# An antibody Fv against a PEP-utilising enzyme mobile domain

The target is a PEP-utilising enzyme mobile domain-containing protein from the Patescibacteria group, possibly a single domain of it.

Target sequence: MGNKVLLKGTGASPGIVRGIVRLVKFQEEVEMLSQGEILVTSFINPDFVSSIKRNPKISGIITDKGGATCHAAIIAREFKISYIAGAAGATKRLKNNLEVIIDGGKGIIYEAPQ

Starting Fv, numbered sequentially along each chain: VH: QVQLQQSGAELVRPGTSVKISCKASGYTGAPYLLGWVKQRPGHGLEWIGDITYDDGDTNYNEKFKGKATLTADTSSSTAYMQLSSLTSEDSAVYFCATITITGMYWGQGTTLTVSS VL: DIQMTQSSSSFSVSLGDRTTITCKASEDVYLWVAWFQQKPGNAPRLLISGASRLQTGVPSRFSGSGSGKDYTLSITSLQTEDVATYYCQQSVSLPFTFGGGTKLEIK

Structure prediction before any mutation:
Amino acid sequence: MGNKVLLKGTGASPGIVRGIVRLVKFQEEVEMLSQGEILVTSFINPDFVSSIKRNPKISGIITDKGGATCHAAIIAREFKISYIAGAAGATKRLKNNLEVIIDGGKGIIYEAPQ
Amino acid sequence: QVQLQQSGAELVRPGTSVKISCKASGYTGAPYLLGWVKQRPGHGLEWIGDITYDDGDTNYNEKFKGKATLTADTSSSTAYMQLSSLTSEDSAVYFCATITITGMYWGQGTTLTVSS
Amino acid sequence: DIQMTQSSSSFSVSLGDRTTITCKASEDVYLWVAWFQQKPGNAPRLLISGASRLQTGVPSRFSGSGSGKDYTLSITSLQTEDVATYYCQQSVSLPFTFGGGTKLEIK
């Protein structure tokens, strides 16, 4: 990628995906996400997992906290969802509606080209 | 349904090593984490470490680094834990456990007795 | 490491009564709490996952609740088969850690 690196975290579930950032605070919002949107939140809890199962269109996840071997990461691998965990400041630095490319294997978030 | 079958009880002398196996069956799928747990009477449950079947990636509780070595053979769906330089403090029941989307499944346990 | 603390090591409870078992985490665990029942000679049995999700085959007299750092397992109408040791566990970060256990006994 020749794109600008915006943020780094831990690669928790592999996959290179392009999508629109959606800052999510509550699990109900997960079920409203559209295909090609990237879930950005502080941490994934079990209620978020249930919501993800009901809306499997999600291509990517970024969280402020967590690691590659946390329970949320295990679940993301099972669903083949690209996941970057422990990207400190993601919920503050990534703006809603920002288009990004994420590499869930390397844990890198890039600004998407225009 | 996932089932985990562990190798049988071991009686060993201090200073030796032992290798405990955990065979998975009934699993239909994706790579998952296999963990190992130690239980001594009066000491509860301690997570030793884990291994991912797909790539063999391991993570150890710092308390068990140098004591435990985790490996896996994906062709036989069998994970192994080797415990080295055994002392009486290693006498315990050892469980393997897997974490899946549907829950956590445990092996039946392997009793290790280290006797001088 | 995240420490999980069960403040009571044992309870004596009458049959048919309600009891609660508490578990406190050293930091937020975001509902990633499981509760296990263990009887002597057996592997632990998963009762509750995700703080409140009752597992298939577990009687409805068991329930879980909590948030943040504070979690509880409740048993209503205690039965003789509920005599066991109960453990909480966090699975938010490795190493996954357990509470010290709470042994439930009949008065």

The structures and binding effects described here, however plausible, are computed and not measured.

## CDR-H3, CDR-L1 and their neighbors

The mutant VH I101R with VL R53N is disfavored by the calculation. VH I101 lies against target K53, I75, E78 and F79, while VL R53 forms a salt bridge with target D47 and hydrogen bonds to S50 and the P46 backbone. The mutant has no reliable pose. A charge in a partly hydrophobic site or the shortening of VL R53 could be responsible.

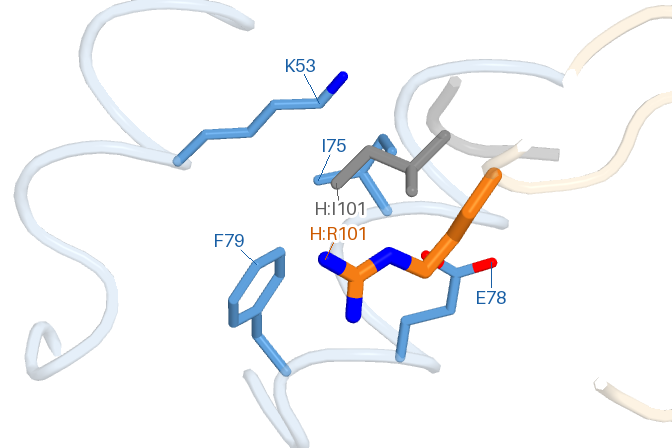
VH I101R beside target K53, I75, E78 and F79, with the old side chain gray, the new one orange and target residues blue. These views use one predicted model apiece and draw its polar contacts as dashes; a bond that most other predictions lack is treated as absent in the text.

VL Y30L is predicted to bind more weakly. The tyrosine rests on target F43 and hydrogen-bonds to K65. Leucine offers neither a ring nor a hydroxyl, a plausible reason why the mutant cannot be placed with confidence.

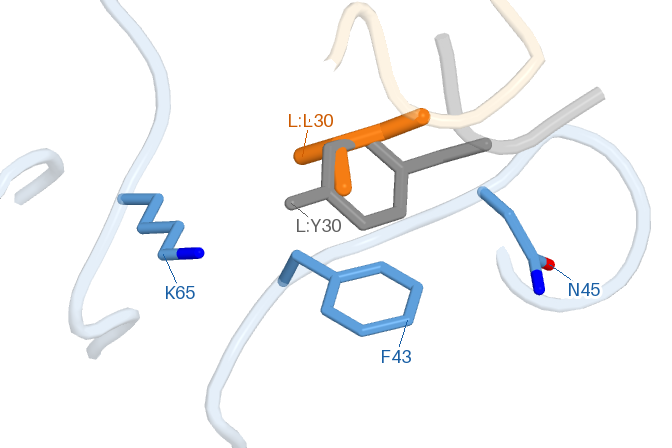
VL Y30L with target F43, N45 and K65.

For VL W32H, the predicted effect is negative. The tryptophan covers target F43 through P46, along with V49, H71, A72 and I75, and hydrogen-bonds to the I44 backbone. No dependable pose emerges with histidine, which is probably too small and polar for this broad surface.

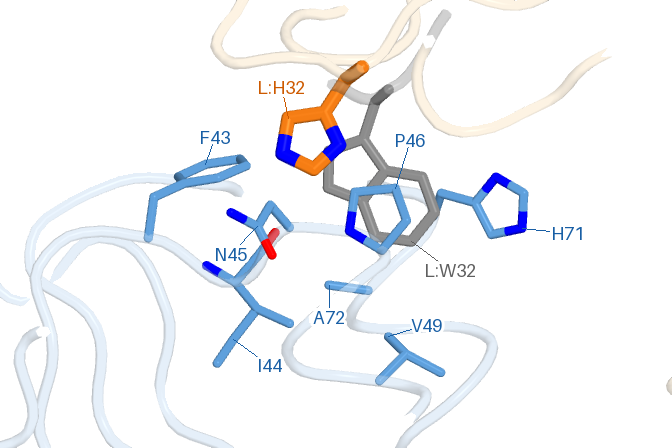
VL W32H, laid onto the earlier pose, with target F43, I44, P46, V49 and H71.

VH A30W with VL F96S is less likely to bind, by the model. The original residues only graze target E78 and T69, respectively, and the mutant's pose is uncertain. Such faint contacts do not explain the result.

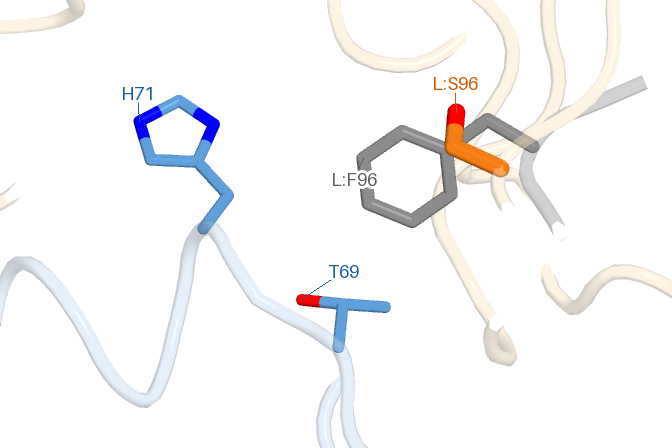
VL F96S with target T69 and H71.

VH I101Y is strongly favored by the calculation and becomes the running best. Tyrosine keeps the contacts with target K53, I75 and F79, reaches V49 and hydrogen-bonds to E78 through backbone. Elsewhere, VL F96 meets target I74, while VL W32 leaves F43 and VL R53 loses its salt bridge to D47. The larger ring appears to fill this mostly nonpolar site better than isoleucine, without the charge of arginine.

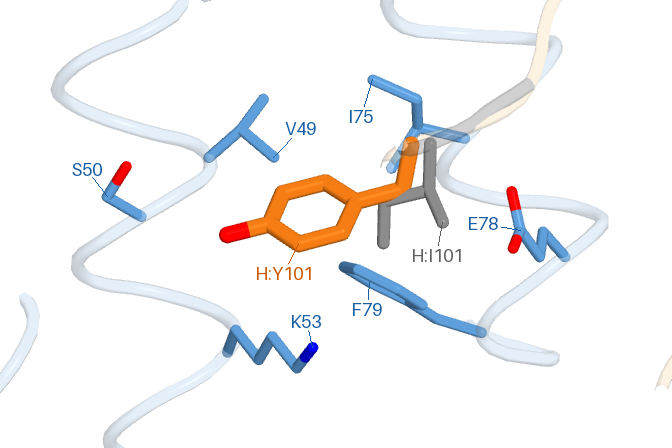
VH I101Y among target V49, K53, I75, E78 and F79.

VH Y32D with VL Y30G is predicted to bind much more weakly. Two rings disappear, the VH one from target R77 and the VL one from target F43 and K65. The mutant lacks a trustworthy pose, and either loss could account for that.

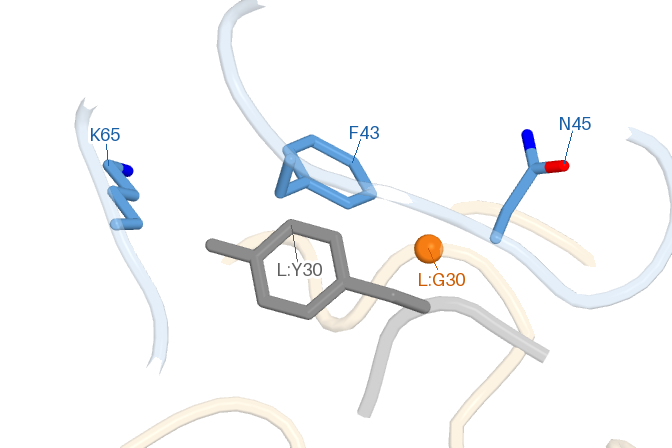
VL Y30G with target F43, N45 and K65.

## Around target T69 and R77

The predicted effect of VH G29Y with VL L94D is positive, and both replacements enter the running best. VH position 29 makes no lasting target contact before or after. VL D94 stays against target T69, as leucine did, and adds a hydrogen bond between their backbones. VH D50 gains a hydrogen bond to T69 and VH T52 meets target R77, although some packing on target H71, A72 and I74 is lost. A polar neighbor may suit the T69 loop, but neither replacement is tested alone.

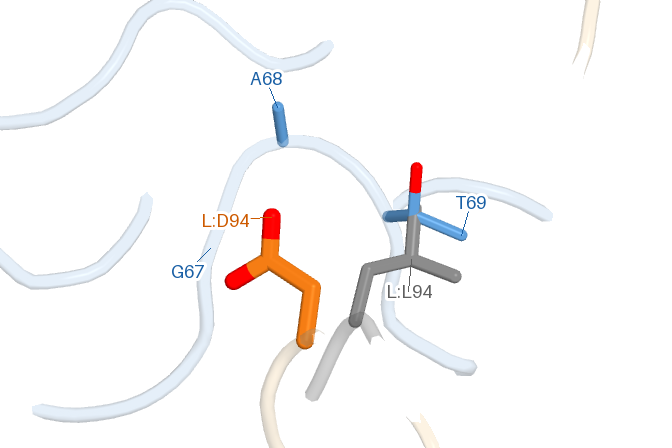
VL L94D with target G67, A68 and T69, the old binder laid onto the new pose.

VH T52I/T102D is far less likely to bind, by the model. VH T52 sits against target R77, whereas isoleucine only brushes R77 and T69. VH position 102 has no persistent target contact in either form. The salt bridge from VH D57 to R77 breaks, and VL D94 and F96 lose their packing on T69, suggesting a disturbance that spreads across both chains.

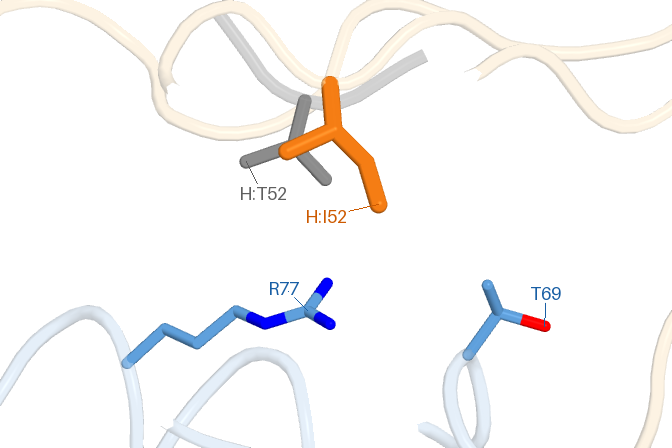
VH T52I with target T69 and R77.

The calculation strongly disfavors VH P31D with VL L31G. The proline has no regular target contact, but the leucine leans on target P46. No convincing pose is found. Glycine removes a nonpolar contact, and both replacements may loosen their loops.

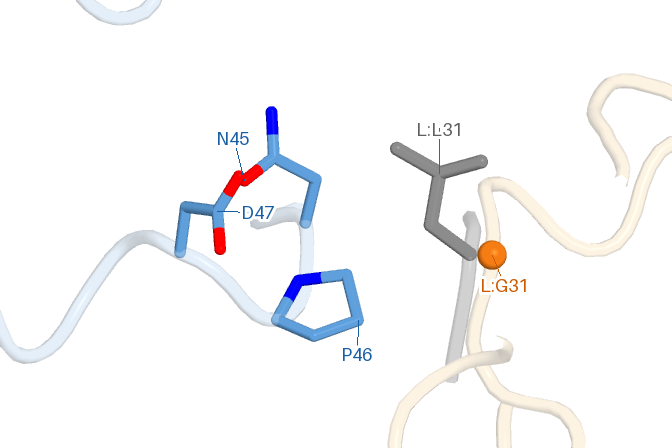
VL L31G with target N45, P46 and D47.

VH N59D with VL D94G has a large negative predicted effect. Both original residues hydrogen-bond to target T69, and their successors hardly reach it. VH D50 also lets go of T69. New hydrogen bonds from VH Y32 to target R77 and VH T100 to target H71 apparently cannot make up for the dismantled network.

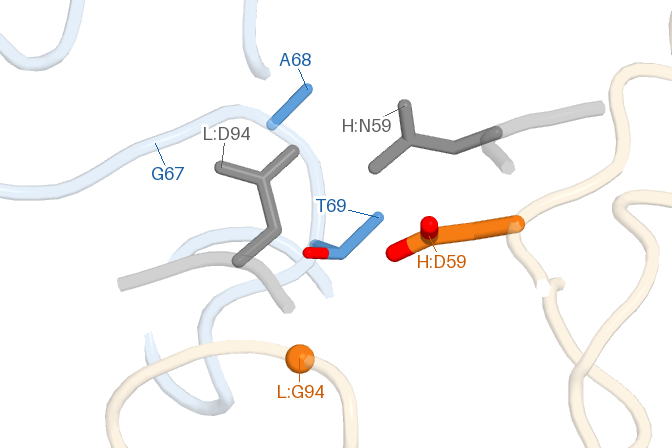
VL D94G and VH N59D with target G67, A68 and T69.

## CDR-H1 and the interface tyrosines

On its own, VH P31D is predicted to bind much more weakly. Aspartate forms a salt bridge with target K80, where proline made no stable contact, and VL D94 gains a hydrogen bond to target T69. However, VH D50 loses its bond to T69, and VH T52 and D57 lose their hold on target R77. Here a new charge pair seems to come at the expense of established contacts.

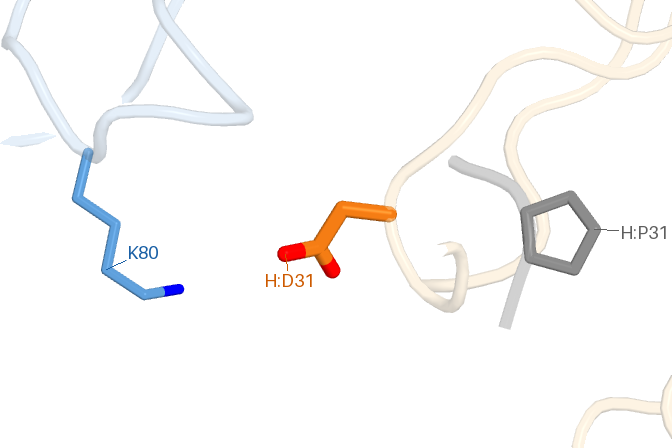
VH P31D with target K80, the old binder laid onto the new pose.

VH Y32D/N59H is heavily disfavored by the calculation. VH Y32 now lies against target E78, so aspartate brings like charges together. VH H59 trades a hydrogen bond to target T69 for packing on A68 and T69. Despite some new contacts nearby, the links from VH D50 to T69, VH T52 to target R77 and VL E27 to target K65 are lost. Repulsion and altered hydrogen bonding may both contribute.

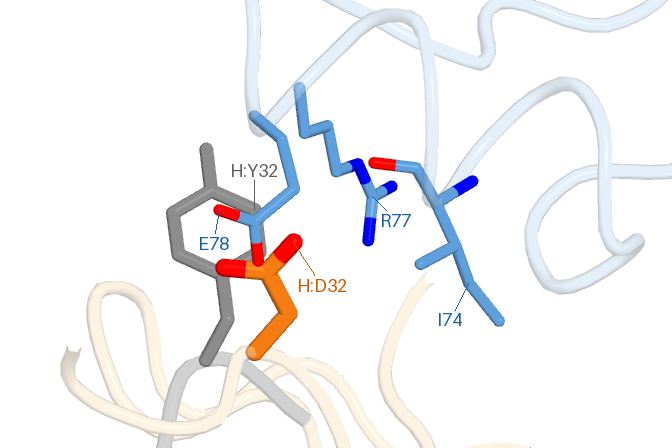
VH Y32D with target I74, R77 and E78.

By the model, VH Y101F with VL Y30H is much less likely to bind. In the running best, VH Y101 hydrogen-bonds to target K53, and VL Y30 lies on target F43 and K65. The mutant's placement is unreliable. It lacks both tyrosine hydroxyls and has a smaller VL ring, and these effects cannot be separated.

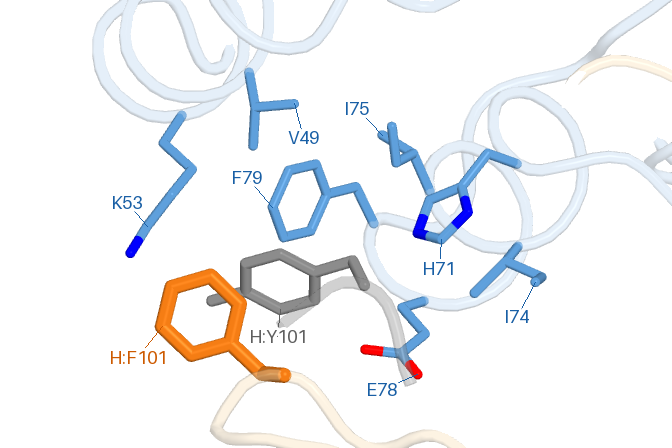
VH Y101F, laid onto the earlier pose, with target V49, K53, I75, E78 and F79.

## CDR-H2 and the third loops

VH D57R/I99M is predicted to bind more tightly, and the pair is carried into the running best. VH R57 gives up the salt bridge with target R77, even placing a like charge near it, but hydrogen-bonds to the target G11 backbone. VH M99 packs against target I74, as isoleucine did. VH L33 gains contact with target T69, VL Y30 with target S42, and VH Y101 a backbone hydrogen bond to target H71. Arginine's reach or methionine's flexibility may allow a better overall fit.

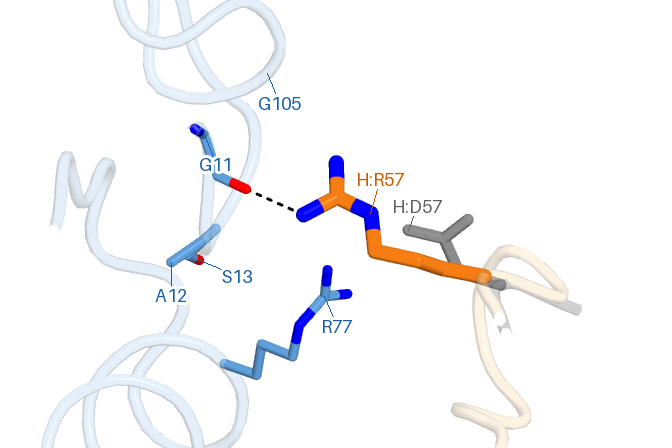
VH D57R with target G11, A12, S13, R77 and G105.

For VH P31D with VL S93E, the predicted effect is about neutral, and the running best stays. VH D31 again pairs with target K80, and VH T52 again leaves target R77. VL E93 settles against target G66, whereas serine only skimmed T69 and C70. The glutamate may offset the cost of VH P31D, or the changed background may tolerate it better.

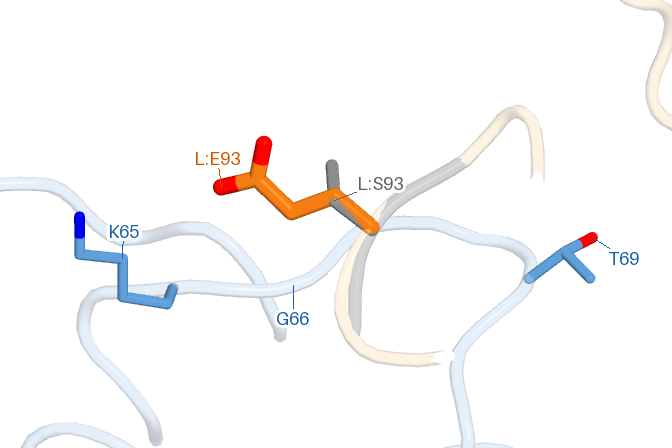
VL S93E with target K65, G66 and T69.

VH M99P/T102D is neither favored nor disfavored by the calculation, and is not kept. Proline preserves the packing on target I74, and VH D102 makes no consistent target contact. VH T52 and D55 lose their contacts with target R77, and VH Y101 leaves target F79, at no clear net cost. VH position 99 seems to accept several nonpolar shapes.

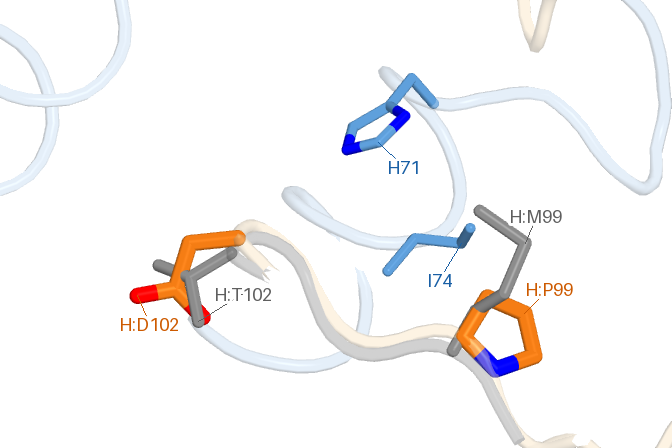
VH M99P/T102D with target H71 and I74.

VH T52I alone has a strongly negative predicted effect. Isoleucine packs on target A68 and T69 instead of R77. VL D94 loses its hydrogen bonds to the backbone of target A68 and T69, and VH Y101 loses its bond to target H71. The bulkier, nonpolar side chain probably intrudes on a polar network, and it may also explain the earlier result for VH T52I/T102D.

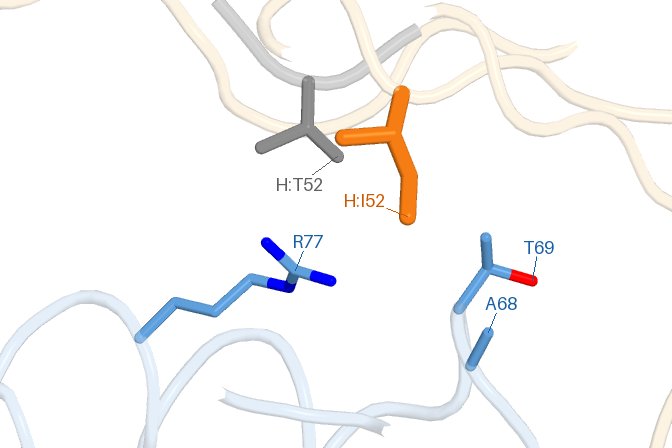
VH T52I with target A68, T69 and R77.

## What the target wants

The best design overall carries VH G29Y/D57R/I99M/I101Y and VL L94D. It is predicted to bind much more tightly than the start, with a confidently modelled interface.

Final sequence: VH: QVQLQQSGAELVRPGTSVKISCKASGYTYAPYLLGWVKQRPGHGLEWIGDITYDDGRTNYNEKFKGKATLTADTSSSTAYMQLSSLTSEDSAVYFCATMTYTGMYWGQGTTLTVSS VL: DIQMTQSSSSFSVSLGDRTTITCKASEDVYLWVAWFQQKPGNAPRLLISGASRLQTGVPSRFSGSGSGKDYTLSITSLQTEDVATYYCQQSVSDPFTFGGGTKLEIK

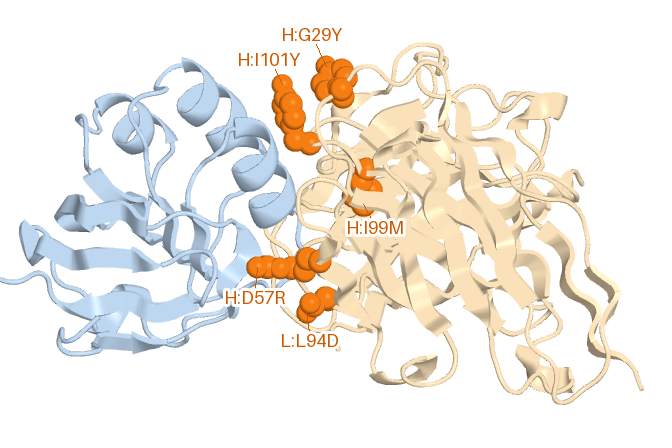
The final complex, with the target pale blue, the Fv pale orange and side chains that differ from the start as orange spheres.

The predictions favor large aromatic side chains on the target surface spanning F43, P46, V49, I75 and F79. Tyrosine at VH 101, which also hydrogen-bonds to target K53, is the only gain traced to a single replacement. Tryptophan at VL 32 and tyrosine at VL 30 each outperform the smaller residue tested alone. Target I74 takes nonpolar partners at VH 33 and 99, and target H71 hydrogen-bonds with VL S91.

Around target T69, the predictions favor compact polar residues: VH D50, VH N59 and VL D94. Target R77 is met by VH T52 and by salt bridges from VH D54 and D55, while VH R57 reaches the target G11 backbone.

The changes to avoid, by the model, are shrinking the CDR-L1 aromatics, putting isoleucine at VH 52 and, less certainly, placing an acid at VH 32 beside target E78. An added salt bridge, such as the one to target K80, brings no predicted gain when it comes with losses at T69 or R77.